Engineer: The target is a DUF6876 domain-containing protein from Bacteria, and the binder is a nanobody, each numbered straight along its chain.
Target sequence: MKGHKMHLEIQDLSQFTGTQYWYKNSLFPGYTYTDGVKYVATQANAYWLMDAILSHQLIPKVKRELFQQWTLTLTENSAAVLVCDDGNDNVVMQIHIAFTDFPLSEIKMYLTNKVLLLPSEY
Starting nanobody, the first reference: QVQLVESGGGVVQPGRSLRLSCAASGSISSIAIVGWYRQAPGKQRELVASIMVGSVHPNYADSVKGRFTISRDNSKNTMYLQMNSLKPEDTAVYYCYARVLSELNEEVYRQYIYWGQGTQVTVSS

Here is the predicted structure of the unmutated complex.
Amino acid sequence: MKGHKMHLEIQDLSQFTGTQYWYKNSLFPGYTYTDGVKYVATQANAYWLMDAILSHQLIPKVKRELFQQWTLTLTENSAAVLVCDDGNDNVVMQIHIAFTDFPLSEIKMYLTNKVLLLPSEY
Amino acid sequence: QVQLVESGGGVVQPGRSLRLSCAASGSISSIAIVGWYRQAPGKQRELVASIMVGSVHPNYADSVKGRFTISRDNSKNTMYLQMNSLKPEDTAVYYCYARVLSELNEEVYRQYIYWGQGTQVTVSS
Repeated sequence: MKGHKMHLEIQDLSQFTGTQYWYKNSLFPGYTYTDGVKYVATQANAYWLMDAILSHQLIPKVKRELFQQWTLTLTENSAAVLVCDDGNDNVVMQIHIAFTDFPLSEIKMYLTNKVLLLPSEY
Repeated sequence: QVQLVESGGGVVQPGRSLRLSCAASGSISSIAIVGWYRQAPGKQRELVASIMVGSVHPNYADSVKGRFTISRDNSKNTMYLQMNSLKPEDTAVYYCYARVLSELNEEVYRQYIYWGQGTQVTVSS
């Protein structure tokens, strides 16, 4: 039996069509996240993904984008690329991740008005 | 508490336009998301359009993209749904809604959903 990594499947995300709670981020004050983002973070041990997205809000070119689409895409050798775009296919920033055990080949999150949410929750 | 009052529904022929309005009152500073749902007879309620307050990126159902436009007039606390090129399939009761935040504790806001009364839109020849 491997460690206690929890299941996350793509169909589990479709249940998040709205959120009952908005959770305050303790490390990045003023930011919140939704039930769907919390589900991903807990089920995939992926609070690091939220931290990566929110820490890049310190960069002016990222911060000034009022609507941000963040896409994590797994690549070869357990690596990944995390891309921020403006929702109109204009890349703002790209971050290489050397290793991740994230269980889905791709996930998208929106960041707007300091709220991190799943596209299905918008 | 938030109160939402819709207006602008009616009967129109296919290809015509209607504009729905939704006036908000009460504790409106806590509104986080506003939008429109619709429900046709015998069908589940479906999202039509939404926008987060402070965002420039509205969300639309695929079936209405390019034909419907959500907008807001902050000076009147009013949201609009401009519905162009109406089709019989758009026939439904349209509800405006607001998602409102209330601080539950130092870590969490609770979201509440408030609904308007609904306004009937009928598109028929």
Every structure and every effect discussed here is computed by a model, and none has been checked by experiment.

Engineer: The first candidate carries Ser50Tyr and Asn105His. Ser50, in CDR2, only grazes the target's Tyr122, while the backbone of Asn105, in CDR3, hydrogen-bonds to the target's Lys24. Will the target be bound less tightly after these changes?

Analyst: Yes, much less tightly, by prediction. The model finds no reliable placement for this candidate, so there are no new contacts to read. Tyrosine is far bulkier than serine and may crowd its surroundings, but the two changes come together and neither can be blamed alone. The reference stays as it is.

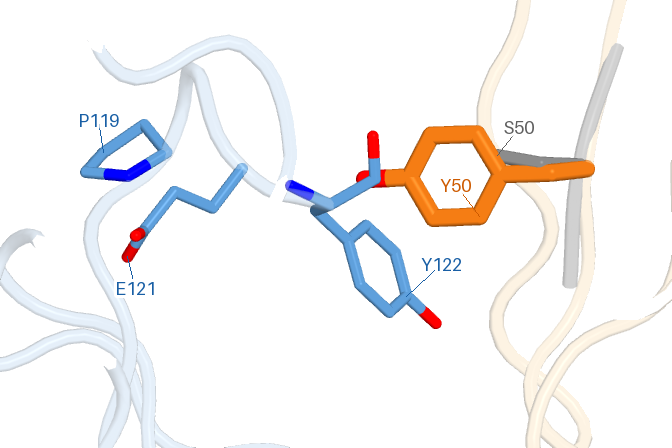
Close-up of Ser50Tyr laid onto the earlier design's pose, near target residues Pro119, Glu121 and Tyr122, with the old side chain gray, the new one orange and the target blue. Throughout, dashed lines are the polar contacts of just the one model drawn; some don't hold up in repeat predictions, and the text doesn't count them.

Engineer: Next come Ser55Thr in CDR2 and Gln111Leu in CDR3. Ser55 hydrogen-bonds to the target's Thr112 and Tyr122. Gln111 packs against Thr19, hydrogen-bonds to that residue's backbone and to Trp22, and pairs backbone to backbone with Gln20. Does this candidate hold on to the target more tightly?

Analyst: Seemingly not; its predicted grip stays similar. Thr55 keeps the hydrogen bond to Tyr122 and packs against Thr112. Leu111 keeps the backbone pairing with Gln20 and lies against Gln20, Tyr21 and Trp22. Greasy contact probably makes up for the polar contacts that leucine cannot form. The reference is unchanged.

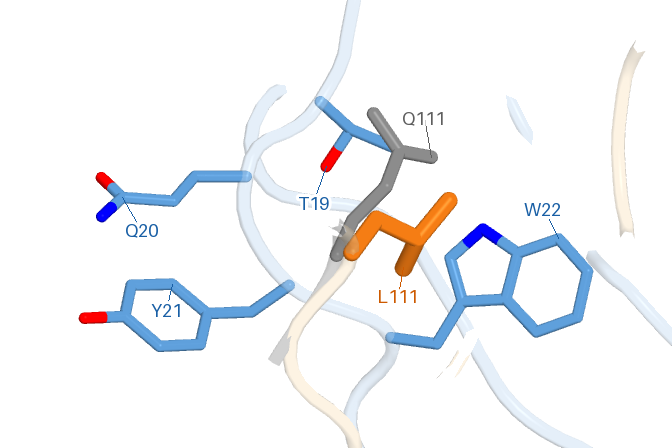
Close-up of Gln111Leu with target residues Thr19, Gln20, Tyr21 and Trp22.

Engineer: Now Leu101Trp is paired with Gln111Arg, both in CDR3. Leu101 packs on the target's Trp22, and Gln111 has the contacts with Thr19, Gln20 and Trp22 just described. Does this candidate show enhanced affinity over the reference?

Analyst: No, the predicted affinity is greatly diminished. The modelled complex has no trustworthy pose. Tryptophan and arginine are both much larger than what they replace, so a lack of room is a fair inference, though the pair does not say which change matters more. The reference stands.

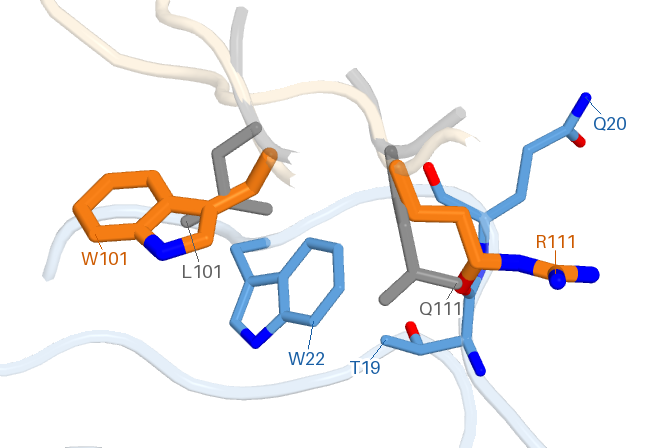
Close-up of Leu101Trp and Gln111Arg with target residues Thr19, Gln20 and Trp22.

Engineer: Tyr109Phe and Arg110His are next. Tyr109 pairs backbone to backbone with the target's Trp22 and packs on Trp22, Lys24 and Thr32; its neighbor Arg110 packs on Tyr21. Would you expect these changes to help the binder engage the target?

Analyst: No, they should hinder engagement severely, according to the model, which cannot place the candidate dependably. Phenylalanine keeps the aromatic ring but loses tyrosine's hydroxyl, and histidine is smaller than arginine. Either loss could contribute, and the contacts do not separate them. The reference is retained.

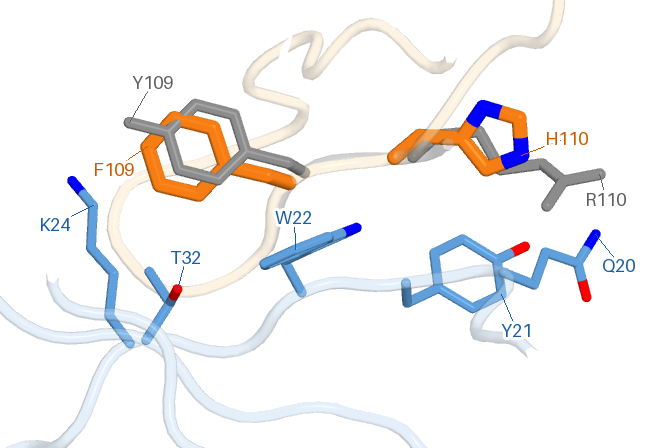
Close-up of Tyr109Phe and Arg110His with target residues Gln20, Tyr21, Trp22, Lys24 and Thr32.

Engineer: The next candidate combines Val108Gly and Arg110Pro. Val108 packs on the target's Tyr21 and Tyr23, and Arg110 packs on Tyr21. Will the target be bound less tightly?

Analyst: Yes, far less tightly in the prediction, again without a dependable pose. Glycine has no side chain to lay against the two tyrosines, which probably costs something, but proline arrives at the same time and may matter as much. The reference does not move.

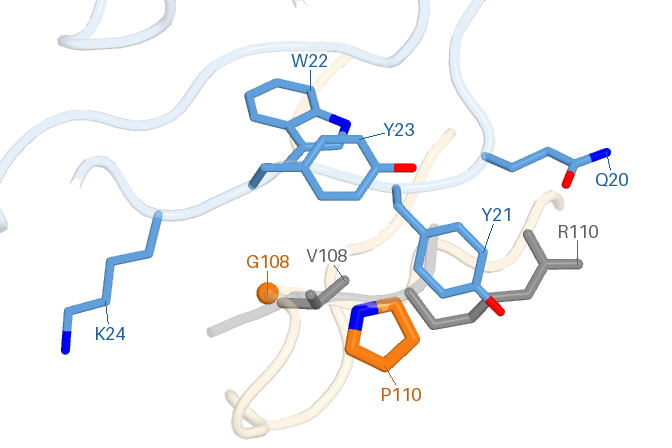
Close-up of Val108Gly and Arg110Pro with target residues Gln20, Tyr21, Trp22, Tyr23 and Lys24.

Engineer: Consider Leu104Glu with Glu107Tyr. Leu104 has only slight contact with the target's Tyr21. Glu107 pairs with Lys24 through its backbone. Does this candidate hold on more tightly?

Analyst: Seemingly yes; the model predicts a better grip. Glu104 still just brushes Tyr21, and Tyr107 keeps the backbone pairing with Lys24. Elsewhere, Ser50 gains a hydrogen bond to the backbone of Tyr122, the backbone of Met52 gains one to Tyr122, and Arg110 gains one to Tyr21. Those gains may account for the improvement, but they cannot be assigned to either change. This candidate becomes the reference.

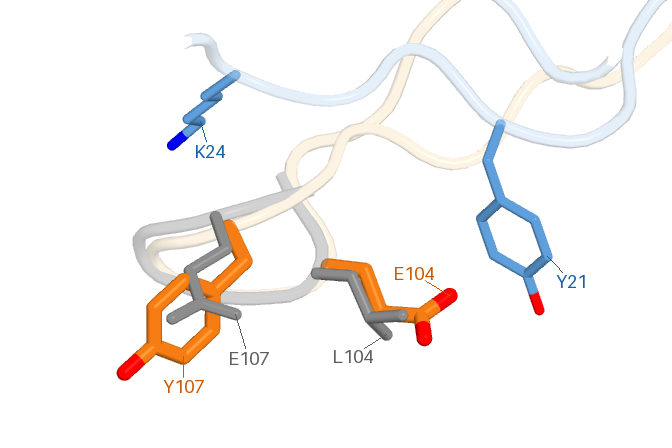
Close-up of Leu104Glu and Glu107Tyr with target residues Tyr21 and Lys24.

Engineer: From that new reference, we try Val56Thr and Gln111Glu. Val56, in CDR2, packs on the target's Leu66. Gln111 keeps its earlier contacts and now also packs on Gln20. Does this candidate show enhanced affinity?

Analyst: No, it is strongly diminished in the prediction, with no pose to rely on. Threonine is close to valine in size but more polar, and glutamate adds a negative charge. Nothing in the contacts explains so large a drop, so neither change should be judged from this result. The reference holds.

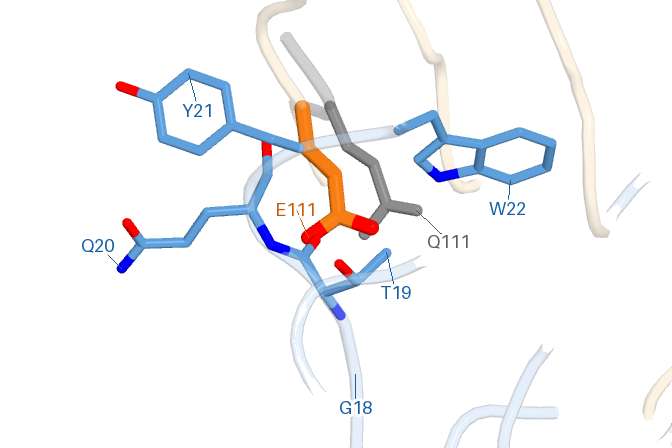
Close-up of Gln111Glu laid onto the earlier design's pose, with target residues Gly18, Thr19, Gln20, Tyr21 and Trp22.

Engineer: Gln111Glu returns, this time with Pro58Ala. Pro58, in CDR2, lightly touches the target's Tyr122, and Gln111 is in contact with Thr19, Gln20 and Trp22 as before. Would you expect this to help the binder?

Analyst: No, predicted engagement seems unaffected. Ala58 has no lasting contact. Glu111 still packs on Thr19, pairs with Gln20 through the backbone and hydrogen-bonds to Trp22, losing only the bond to Thr19's backbone and the packing on Gln20. Glutamate is nearly the same size as glutamine, which probably lets most contacts survive. The reference stays.

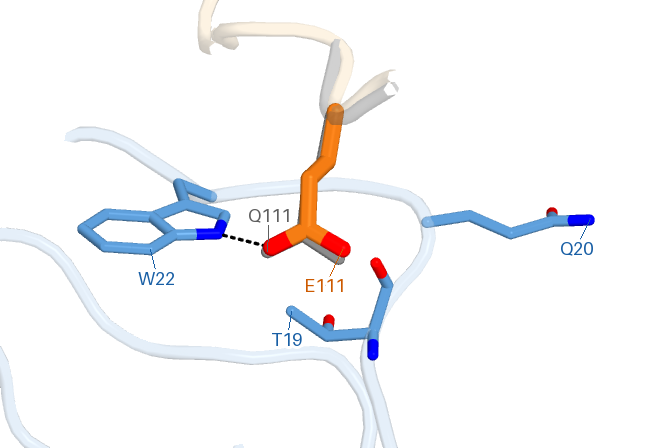
Close-up of Gln111Glu with target residues Thr19, Gln20 and Trp22.

Engineer: Gln111Glu appears again, now beside Glu106Pro. Glu106 makes only marginal contact with the target's Lys24, and Gln111's contacts are unchanged. Will the target be bound less tightly?

Analyst: Yes, much less tightly, the model says. The backbone of Pro106 hydrogen-bonds to Lys24, and Glu111 keeps its bonds to Gln20 and Trp22 but no longer packs on Thr19. In CDR2, Ser50 and Met52 lose their hydrogen bonds to Tyr122, and Met52 leaves Leu117 but touches Trp22. Proline stiffens a backbone, so it is the likelier culprit, given that Glu111 was tolerated beside Ala58. The reference is kept.

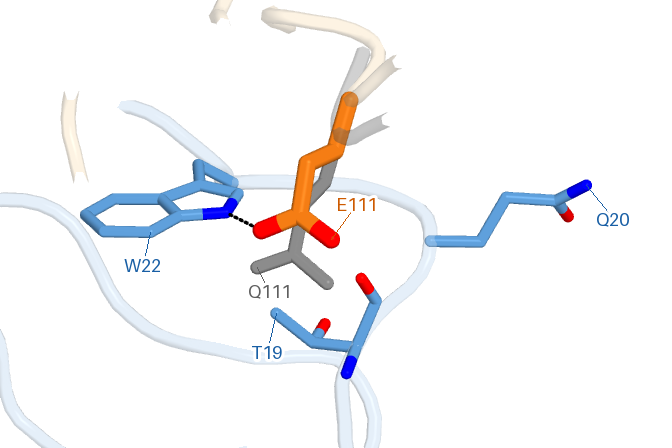
Close-up of Gln111Glu with target residues Thr19, Gln20 and Trp22.

Engineer: Next are Ile51Leu in CDR2 and Leu101Tyr in CDR3. Ile51 has a faint contact with the target's Tyr122, and Leu101 packs on Trp22. Does this candidate hold on more tightly?

Analyst: Seemingly not; its predicted grip loosens. Leu51 has no steady contact. Tyr101 packs on Thr19 and Trp22 and hydrogen-bonds to Thr19's backbone, while Gln111 loses both its packing on Thr19 and its bond there. The larger Tyr101 seems to take over Gln111's place at Thr19 instead of adding to it. Met52 also loses its backbone bond to Tyr122. The reference remains.

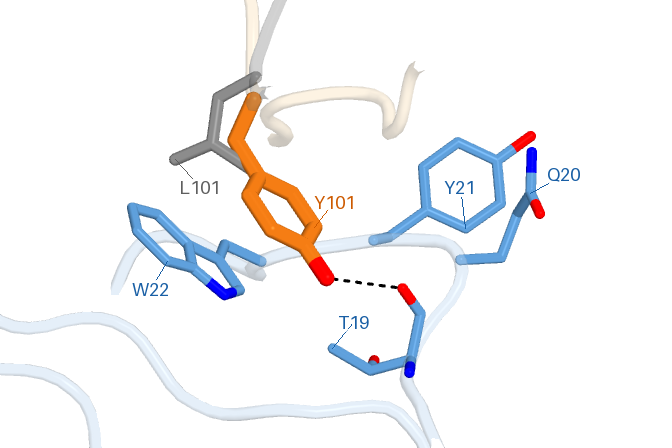
Close-up of Leu101Tyr with target residues Thr19, Gln20, Tyr21 and Trp22.

Engineer: Ile51Met is tried with Ser55His. Ile51 is the same lightly touching residue, and Ser55 hydrogen-bonds to the target's Thr112 and Tyr122 and packs on Thr112. Does this candidate show enhanced affinity?

Analyst: No, it is diminished in the prediction. Met51 has no steady contact. His55 turns to other partners, packing on Leu66 and Asn113 and hydrogen-bonding to Leu66's backbone, so the contacts with Thr112 and Tyr122 go. Met52's backbone bond to Tyr122 is lost too. Histidine's larger ring probably cannot sit where serine does, though Met51 may share the cost. The reference carries on.

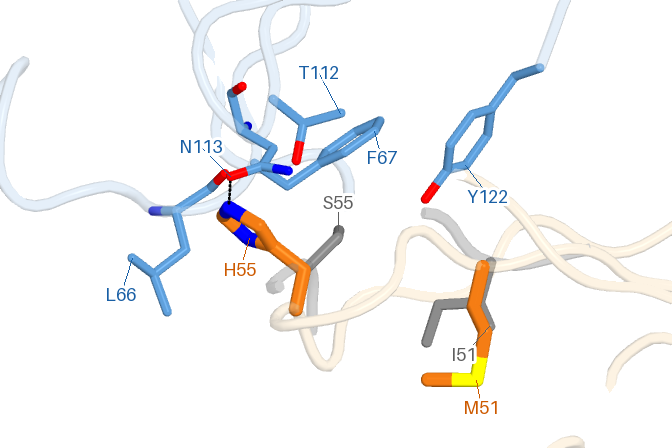
Close-up of Ile51Met and Ser55His with target residues Leu66, Phe67, Thr112, Asn113 and Tyr122.

Engineer: Gln111Glu now comes with Ile113Lys. Gln111 contacts Thr19, Gln20 and Trp22 as before, and Ile113 has no steady contact with the target. Would you expect these changes to help?

Analyst: Yes, they should help, by the model's estimate. Glu111 packs on Thr19, pairs with Gln20 through the backbone and hydrogen-bonds to Trp22, as it did beside Ala58. Lys113 still touches nothing steadily, so the contacts do not explain the gain. This candidate is the new reference.

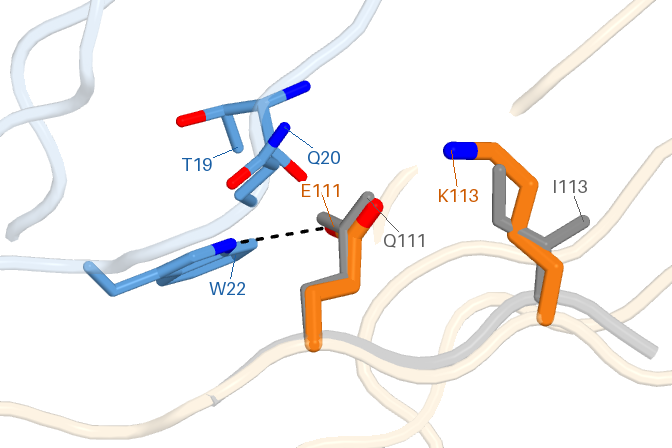
Close-up of Gln111Glu and Ile113Lys with target residues Thr19, Gln20 and Trp22.

Engineer: On that reference, we test Ile33Thr in CDR1 and Glu104Lys in CDR3. Ile33 packs on the target's Trp22, and Glu104 just brushes Tyr21. Will the target be bound less tightly?

Analyst: Yes, far less tightly, as predicted. Thr33 has no steady contact, and Lys104 grazes Tyr21 as glutamate did. Met52 loses Leu117 and its backbone bond to Tyr122, and Arg99 loses its bond to Glu121's backbone. The smaller, more polar threonine probably gives up greasy contact with Trp22, while the reversed charge at 104 may also hurt. The reference stays put.

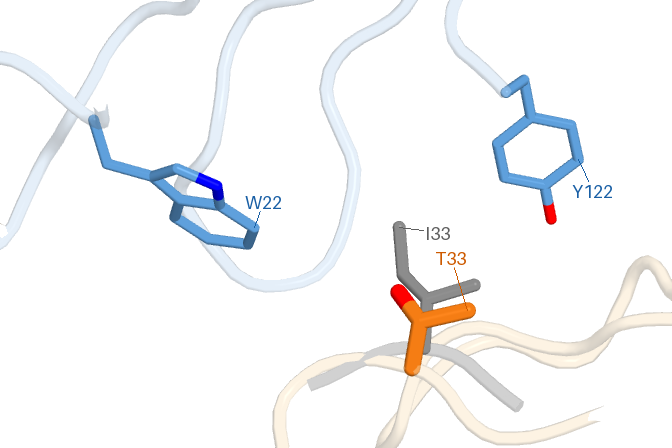
Close-up of Ile33Thr with target residues Trp22 and Tyr122.

Engineer: Val56Thr returns, now with Val108Trp. Val56 packs on the target's Leu66, and Val108 packs on Tyr21 and Tyr23. Does this candidate hold on more tightly?

Analyst: Seemingly yes, in the prediction. Thr56 touches Leu66 only lightly, while Trp108 packs on the same two tyrosines as valine did. A large aromatic side chain offers more surface to them, which is the likelier source of the gain, though the changes are not separated. This candidate becomes the reference.

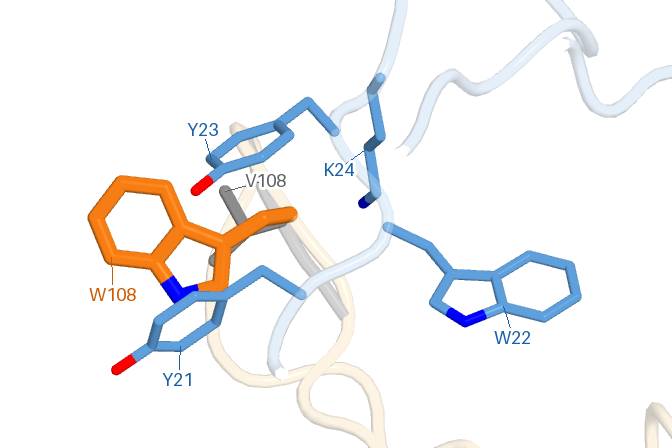
Close-up of Val108Trp with target residues Tyr21, Trp22, Tyr23 and Lys24.

Engineer: Now Tyr109Asn and Glu111Asp. Tyr109 pairs with the target's Trp22 through its backbone and packs on Trp22, Lys24 and Thr32. Glu111 packs on Thr19, pairs with Gln20 and hydrogen-bonds to Trp22. Does this candidate show enhanced affinity?

Analyst: No, predicted affinity falls heavily, and no pose can be trusted. Asparagine lacks the aromatic ring that covers Trp22, Lys24 and Thr32, which probably matters. Aspartate is shorter than glutamate and may add to the loss. The reference is unchanged.

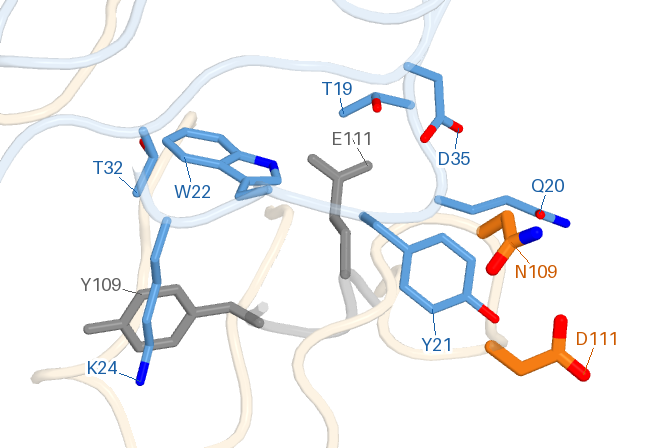
Close-up of Tyr109Asn and Glu111Asp laid onto the earlier design's pose, with target residues Thr19, Gln20, Tyr21, Trp22, Lys24, Thr32 and Asp35.

Engineer: Pro58Arg and Tyr107Asp come next. Pro58 lightly touches the target's Tyr122, and Tyr107 pairs with Lys24 through its backbone. Would you expect these changes to help the binder engage the target?

Analyst: Yes, they should help, the model suggests. Arg58 has no steady contact, and Asp107 keeps the backbone pairing with Lys24. His57 now packs on Tyr122 but leaves Gly87, and Ile33 no longer packs on Trp22. With contacts both gained and lost, the reason stays open. This candidate becomes the reference.

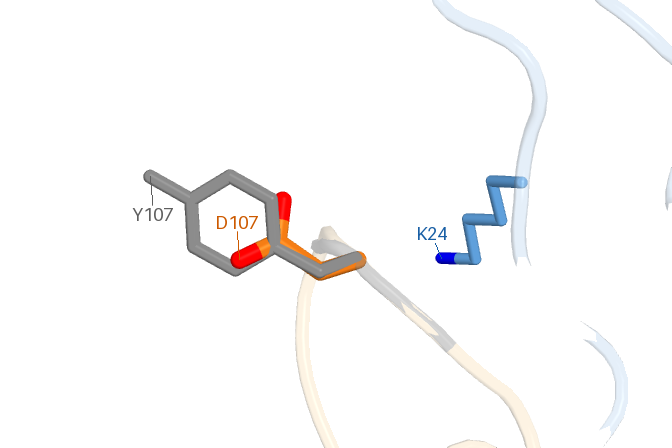
Close-up of Tyr107Asp with target residue Lys24.

Engineer: Which design ends up best overall?

Analyst: That most recent one, predicted to bind far better than the starting nanobody. It differs by Val56Thr, Pro58Arg, Leu104Glu, Glu107Asp, Val108Trp, Gln111Glu and Ile113Lys.
Final nanobody: QVQLVESGGGVVQPGRSLRLSCAASGSISSIAIVGWYRQAPGKQRELVASIMVGSTHRNYADSVKGRFTISRDNSKNTMYLQMNSLKPEDTAVYYCYARVLSEENEDWYREYKYWGQGTQVTVSS

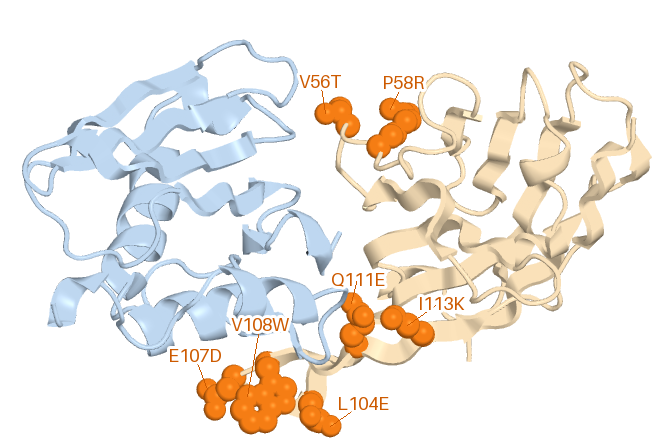
The whole final complex, with the target pale blue, the binder pale orange and the side chains that differ from the start as orange spheres.

Engineer: What does this target want from a binder?

Analyst: The predictions favor a CDR3 that lies along the target's Tyr21 to Lys24 strand. Position 108 favors a large aromatic over the tyrosines, and 109 favors tyrosine, since both replacements came in failing pairs. At 101, leucine suits Trp22; tryptophan and tyrosine each came with a loss, though never alone. Position 111 accepts glutamine or glutamate, and leucine seems tolerable, while arginine and aspartate appeared only in failures.

Near Lys24, Glu103 forms a salt bridge that was never varied. Glutamate at 104 looks safer than lysine, with the doubt that both were tested in pairs. Position 107 works through its backbone, so its side chain looks freer.

In CDR2, Met52 offers greasy contact to Thr112, Val115, Leu117 and Tyr122. Position 55 favors a small hydroxyl side chain, serine or threonine, over histidine. Polar residues at 56, 58 and 113 are compatible with good predictions, though the contacts don't show why.

The predictions advise against proline at 106 and, less certainly, at 110, and against bulk at 50. They also favor keeping isoleucine at 33 and 51, again with the caution that every one of these changes had a partner.